# Editing a nanobody against a DUF2325 domain-containing protein

The starting design is a nanobody that sits across a strand of its target, a DUF2325 domain-containing protein from Bacillota, and reaches the neighbouring helices. All structures and binding effects here are computed, not measured.

Target sequence: MSVVIIGGHDRMVCQYKQICRQHKCKVKVFTQMPSAFNKKIGTPDLVVLFTNTVSHKMVKCAVAEAKNKKIEIVRSHTSSQAALKEILEEKRR

Starting nanobody: EVQLVESGGGVVQPGGSLRLSCAASGFTFSKHQMSWVRQAPGKGPEWVSSIYRGGRLAMYADSVKGRFTISRDNSKNTLYLQMNSLRPEDTALYYCAKDFVTPEDFTRSSQGTLVTVSS

Predicted complex (target, then binder):
């Protein structure tokens, strides 16, 4: 399963990646908007949007890409490790 | 066809309680994040709460945290919102939503249920 994480805190990126590896997921993490963001999102199986830490520009781009490509996108109001773990566990069920 | 039918709204005094229900059909309810979204008169949609597919993870807007409890019963395809300590600013039309992400992309598929909090 491939996952794109959008938002969260820069200091948490390593933990997000470790959690995804523990759930056997390939992961990309974007805490800030890079150039060509729409292309860098790709076609993951899941987009996790941490709405508490994202810019409106990142939100609009992520939602548009997920809608256009019919990619599952879920919102999380918090960007904690516990929230990410539960989202990944519930996705697999 | 996806169908969501809200119920349980009404008129209550400040400090009162209401329990909203949302009956879902036309999709596999247990595989979707479900949310409550409200819209006060003259305002845009506002995210209230979301609950993940298994019901173990729930999240709340800061304005309702500690007062509202979202829950779901996947065996009955039903979403709930228990609203306690209601305030006049909670007055709004309440909708349940499938796979809600942002208010800007919210498309209403139902009539909602009206909650009026007034003295």

Numbering runs sequentially along each chain rather than following an antibody scheme. The nanobody's Gln33, Tyr52 and Val101 hydrogen-bond to target Arg75 on the strand. Its loop from Arg53 to Leu57 meets the target helix bearing Glu86 and Glu90, while its Val101, Thr102 and Asp105 lie against the target helix bearing Val59 and Val63.

Every edit is in the nanobody. Each design is made from, and compared with, the best so far, called the incumbent.

## The strand and its neighbouring helices

Should the combination of Ser50Ala, Phe100Asp and Val101Glu be avoided?

Prediction: Yes, modelled binding drops sharply. In the incumbent, Ser50 grazes target Arg75, Phe100 rests against it, and Val101 nestles against target Val63 and Ile73. The edited nanobody cannot be placed reliably. Putting carboxylates where nonpolar side chains meet the target is plausibly costly, though the three edits cannot be judged separately.

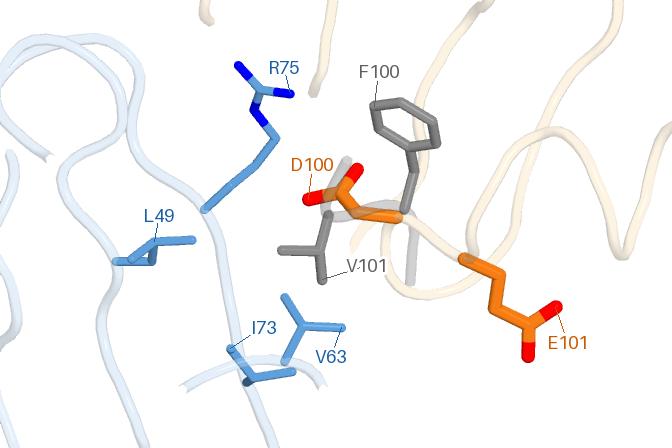
Val101Glu and Phe100Asp are overlaid on the incumbent's pose near target Val63, Ile73 and Arg75, with old side chains gray, new ones orange and target residues blue. Only one of the repeated predictions is pictured each time, with dashes for its possible hydrogen bonds; a bond that most other predictions lack is treated as absent in the text.

Consider Arg53Trp, Thr102Gln and Asp105Lys together. Do they raise, lower or preserve binding?

Prediction: They lower computed binding greatly. The incumbent's Arg53 forms a salt bridge with target Glu72, while Thr102 and Asp105 touch target Val59 and Val63, respectively. No dependable pose emerges to show what replaces these contacts, and any of the edits could be responsible.

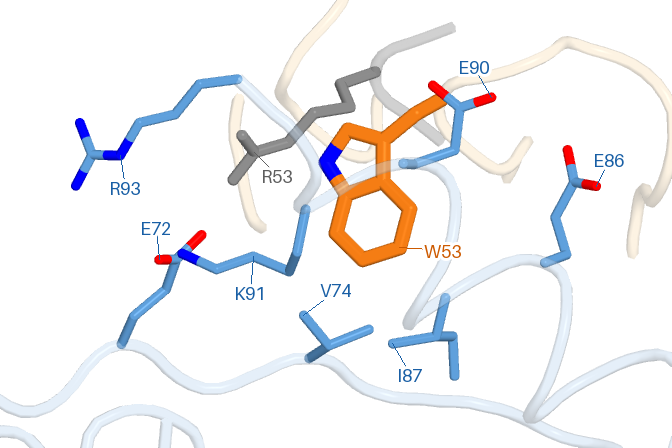
Arg53Trp is shown among target Glu72, Val74, Ile87, Glu90 and Lys91.

Do Arg53Trp, Arg56Asn and Met59Leu together favour or disfavour binding?

Prediction: They strongly favour modelled binding, and this design becomes the incumbent. Trp53 trades the salt bridge with target Glu72 for a hydrogen bond and gains contact with target Leu46, Val74 and Ile87. It still lies against target Glu90 and Lys91, but no longer puts a positive charge beside that lysine.

Asn56 gives up arginine's salt bridge with target Glu86 and leans on target Glu90, keeping its backbone hydrogen bond there. Leu59, like methionine, covers target Ser76 and His77. The nanobody's Tyr52, Gly55 and Leu57 also gain contacts with target Glu90, although Leu57 leaves target Ala83.

Burying an indole against nonpolar residues is an attractive explanation, but this comparison credits only the set. The previous design also contains Trp53, so that residue does not guarantee a gain.

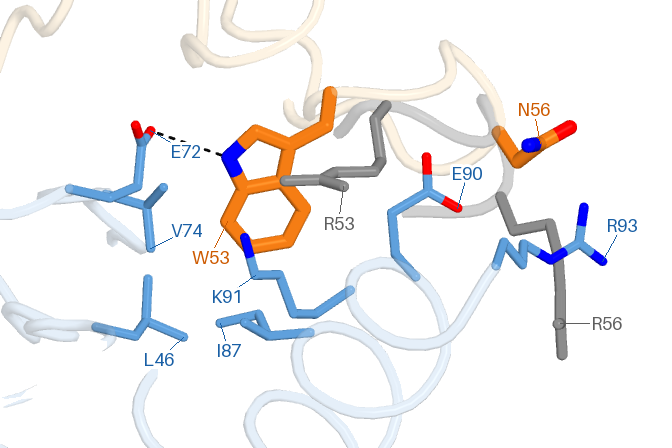
Arg53Trp and Arg56Asn appear with target Leu46, Glu72, Val74, Ile87, Glu90 and Lys91.

## Around target Glu90 and His77

After Gly55Asn, how well does the nanobody bind?

Prediction: Probably far less well than before. The backbone of Gly55 hydrogen-bonds to target Glu90, and the asparagine version finds no convincing placement. Glycine readily adopts backbone angles that strain most residues, so the loop may need it to present this bond.

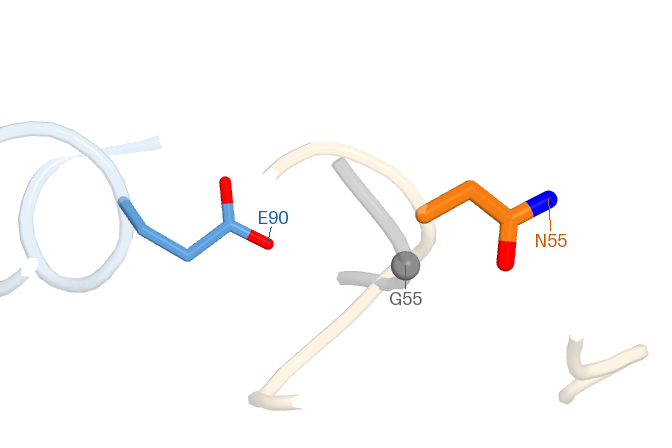
Gly55Asn is superimposed on the incumbent's pose beside target Glu90.

Does Leu59Tyr confer improved recognition of the target?

Prediction: No, recognition is expected to worsen greatly. Leu59 fits against target Ser76 and His77, whereas tyrosine leaves the binding mode uncertain. Its long, rigid ring may be the wrong shape for a site that accommodates leucine or methionine.

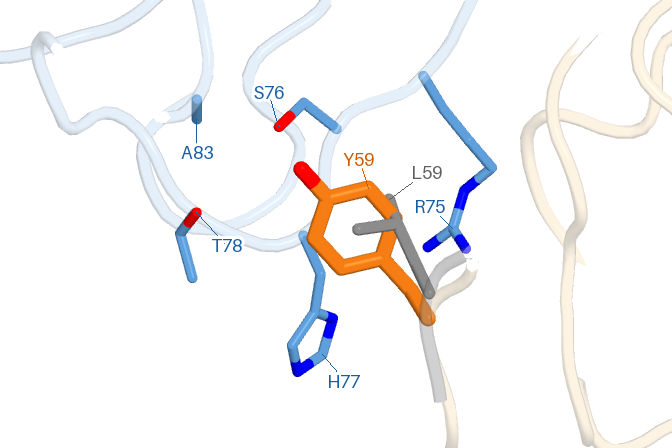
Leu59Tyr is drawn with target Arg75, Ser76, His77, Thr78 and Ala83.

What is the binding outcome of Tyr52Trp, Leu59His and Asp105Val?

Prediction: A large computed reduction. Tyr52 hydrogen-bonds to the backbone of target Arg75 and contacts target Val74, Ile87 and Glu90. Tryptophan is bulkier and lacks its hydroxyl, while histidine brings polarity to Leu59's place beside target Ser76 and His77. Asp105 only skims the target in the incumbent. With no trustworthy new pose, the first two edits are reasonable suspects, but neither is isolated.

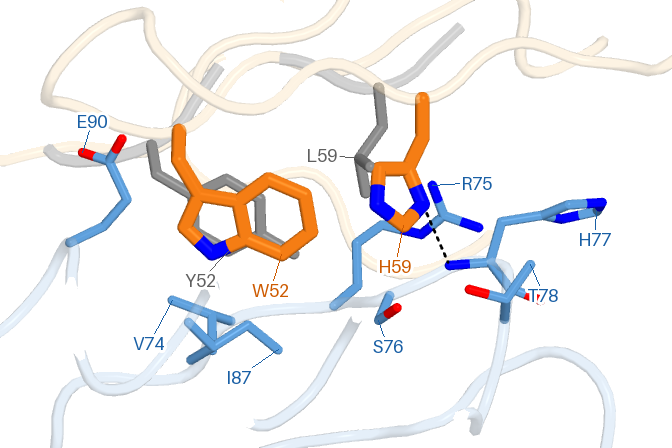
Tyr52Trp and Leu59His are shown near target Val74, Arg75, Ser76, His77 and Ile87.

## The helix bearing target Lys60

Should Asp105Glu be avoided?

Prediction: No, it boosts predicted binding, and Glu105 joins Trp53, Asn56 and Leu59 in the incumbent. Asp105 merely brushes target His56, Val59, Lys60 and Val63. Glutamate, longer by a methylene, settles against target Lys60, although the nanobody's Val101 loses contact with target Leu49. The extra reach probably helps, and a negative charge suits a lysine neighbour, but no salt bridge is modelled.

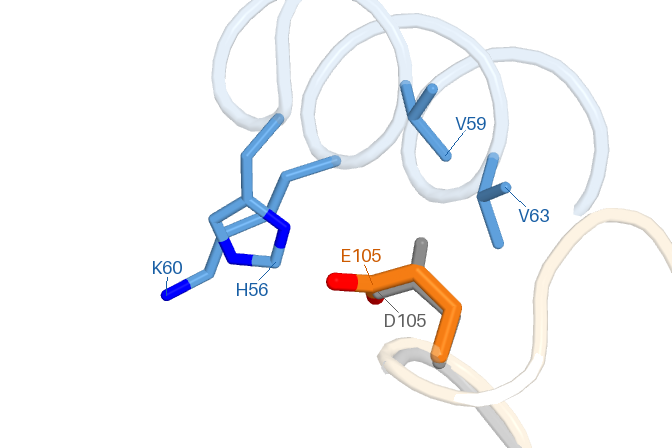
Asp105Glu appears beside target His56, Val59, Lys60 and Val63.

## The patches at target Val74 and His77

Consider Trp53Arg. Does it raise, lower or preserve binding?

Prediction: It lowers modelled binding steeply. The edit removes the indole that spans target Leu46, Val74 and Ile87, and may restore repulsion from target Lys91. No reliable pose remains. This single edit shows that Trp53 matters in the incumbent. Arginine does allow a bound pose in the starting design, so its effect probably depends on the surrounding residues.

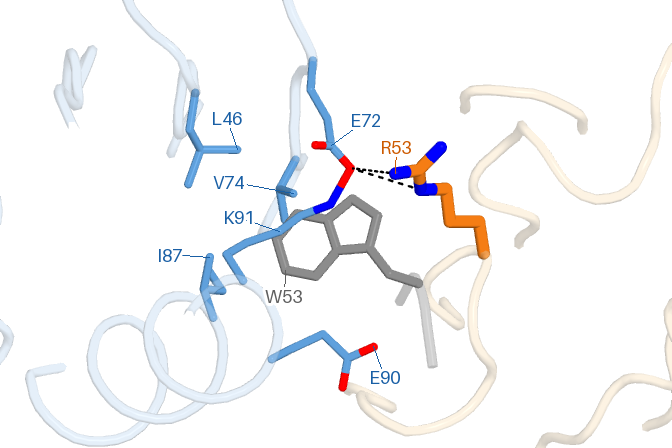
Trp53Arg is drawn among target Leu46, Glu72, Val74, Ile87, Glu90 and Lys91.

Does Leu59Val favour or disfavour binding?

Prediction: It strongly disfavours computed binding. Leu59 reaches both Ser76 and His77 of the target, while Val59 retains only the histidine contact. Valine is also nonpolar, but it is shorter and branches nearer the backbone, which suggests that this position needs reach as well as hydrophobicity.

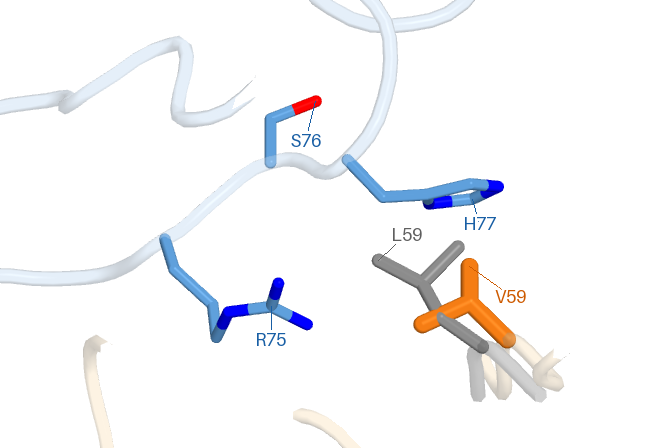
Leu59Val is shown beside target Arg75, Ser76 and His77.

After Trp53Tyr, how well does the nanobody bind?

Prediction: Probably much less well. Trp53 covers a broad patch, including target Leu46, Val74 and Ile87, while hydrogen-bonding to target Glu72. The tyrosine version has no well-defined pose. An aromatic ring alone appears insufficient, perhaps because only the larger indole supplies both the coverage and a suitably placed donor.

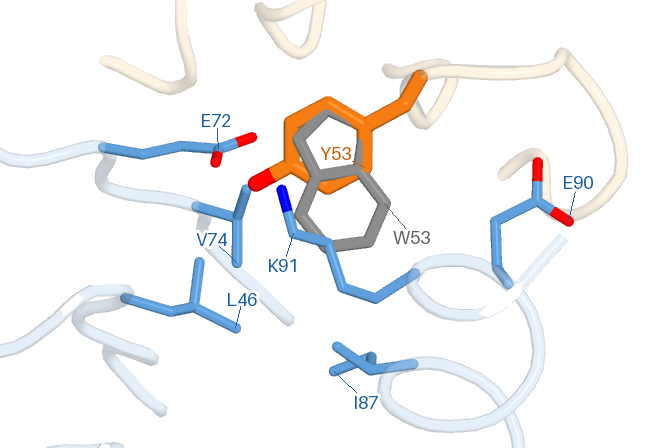
Trp53Tyr is overlaid on the incumbent's pose among target Leu46, Glu72, Val74 and Ile87.

## Around target Arg75 and Ile73

Does Phe100Arg confer improved recognition of the target?

Prediction: No, modelled recognition is far worse. Phe100 lies against target Arg75, and an aromatic ring is a good partner for arginine's flat, positive group. The edited design cannot be positioned with confidence, plausibly because it swaps that partner for a like charge.

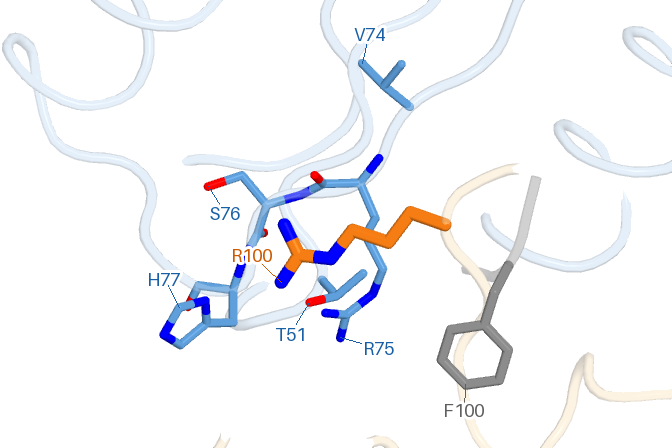
Phe100Arg is superimposed on the incumbent's pose near target Thr51, Arg75 and His77.

What is the binding outcome of Lys31Ala, Asp99Gly and Phe100Leu?

Prediction: A large reduction in expected binding. Lys31 and Asp99 make only glancing contact with target Glu72 and Ile73, respectively, while Phe100 rests on target Arg75. The new contacts are uncertain. Leucine may be a poor substitute for the ring, or glycine may loosen the loop, but these effects cannot be separated.

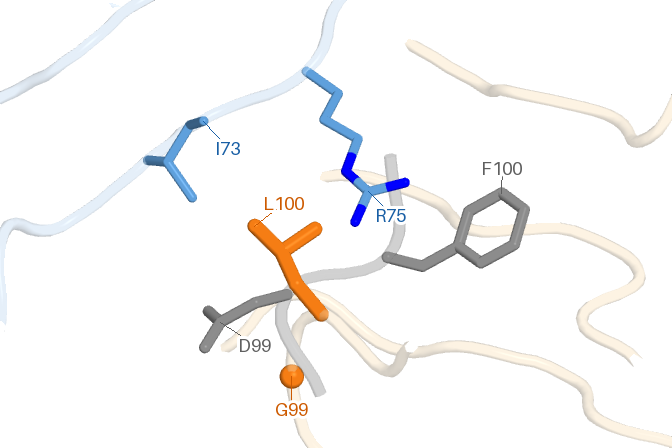
Phe100Leu and Asp99Gly appear with target Ile73 and Arg75.

Should the combination of Asn56Arg, Asp99Phe and Phe100Arg be avoided?

Prediction: Yes, computed binding falls sharply. In the incumbent, Asn56 touches target Glu90 and Arg93, Asp99 grazes target Ile73, and Phe100 meets target Arg75. No credible pose results. Arg56 might repel target Arg93, but Phe100Arg is already very damaging alone, so the design says little about the other edits.

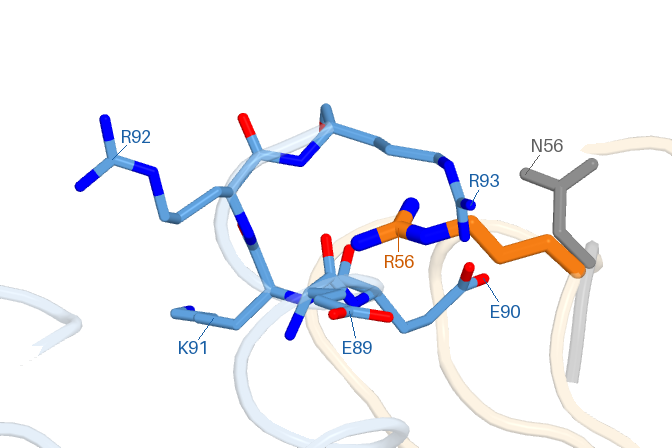
Asn56Arg is laid onto the incumbent's pose beside target Glu89 through Arg93.

## The helices flanking the strand

Consider Leu57Phe. Does it raise, lower or preserve binding?

Prediction: It lowers predicted binding greatly. Leu57 tucks against target Glu86, Ile87 and Glu90, and the phenylalanine version has no dependable placement. Both side chains are nonpolar, so the likelier problem is fitting a larger, flat ring against this helix.

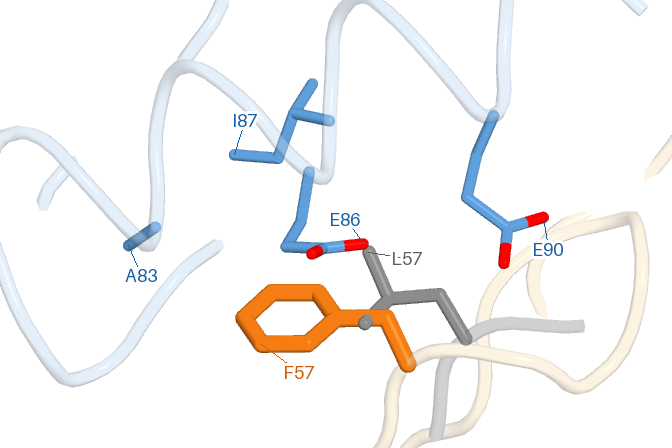
Leu57Phe is drawn with target Ala83, Glu86, Ile87 and Glu90.

Do Asn56Asp, Asp99Thr and Glu105Gln together favour or disfavour binding?

Prediction: They strongly disfavour modelled binding. Aspartate puts a negative charge where Asn56 meets target Glu90, and glutamine removes one where Glu105 meets target Lys60. Threonine replaces a residue that scarcely reaches target Ile73. Unfavourable electrostatics is a plausible reading, though the pose is unresolved and no edit is tested alone.

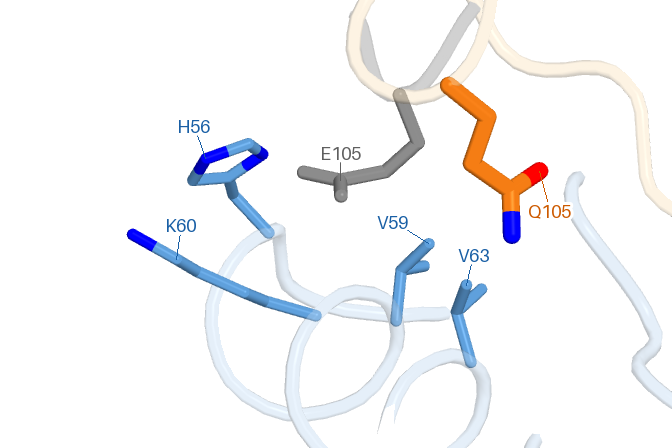
Glu105Gln is overlaid on the incumbent's pose near target His56, Val59, Lys60 and Val63.

After Tyr52Leu, Leu57Ile and Asp99Pro, how well does the nanobody bind?

Prediction: Probably far less well than before. Leucine cannot reproduce Tyr52's hydrogen bond to the backbone of target Arg75. Isoleucine shifts the branch point of a side chain lying against target Glu86, Ile87 and Glu90, and proline constrains the loop near target Ile73. Any of these could matter, and there is no reliable pose to distinguish them.

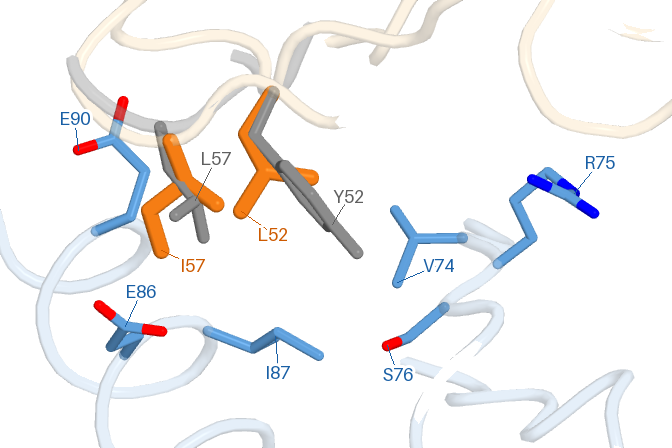
Tyr52Leu and Leu57Ile are superimposed on the incumbent's pose near target Val74, Arg75, Glu86, Ile87 and Glu90.

## The whole interface

The best design carries Arg53Trp, Arg56Asn, Met59Leu and Asp105Glu. It is predicted to bind far better than the starting design, with a confidently modelled interface.

Final nanobody: EVQLVESGGGVVQPGGSLRLSCAASGFTFSKHQMSWVRQAPGKGPEWVSSIYWGGNLALYADSVKGRFTISRDNSKNTLYLQMNSLRPEDTALYYCAKDFVTPEEFTRSSQGTLVTVSS

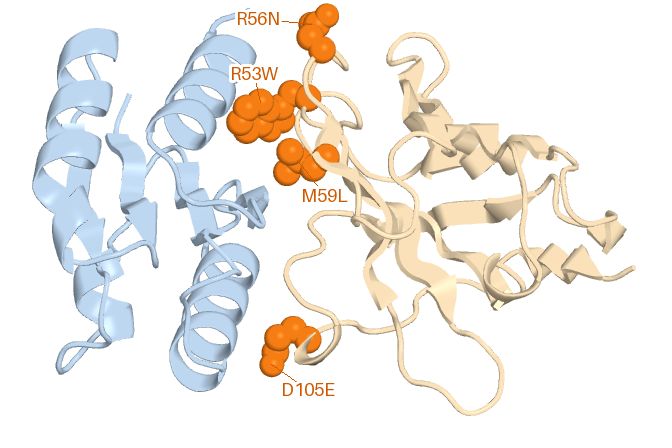
The final complex shows the target in pale blue and the nanobody in pale orange, with side chains that differ from the start as orange spheres.

The predictions favour a binder that holds target Arg75 through hydrogen bonds from Gln33, Tyr52 and the Val101 backbone, with aromatic Trp47 and Phe100 alongside. They favour tryptophan at position 53 over the target's Leu46, Val74 and Ile87 patch, followed by Gly54, Gly55 and Asn56, whose backbones bond to target Glu90. Leucine is preferred at positions 57 and 59, and glutamate at 105 reaches target Lys60.

Single edits argue against arginine or tyrosine at binder position 53, asparagine at 55, phenylalanine at 57, valine or tyrosine at 59, and arginine at 100. Replacing Tyr52 or Asp99, or putting acids at 56, 100 or 101, also looks unfavourable, but those predictions rest only on combined edits.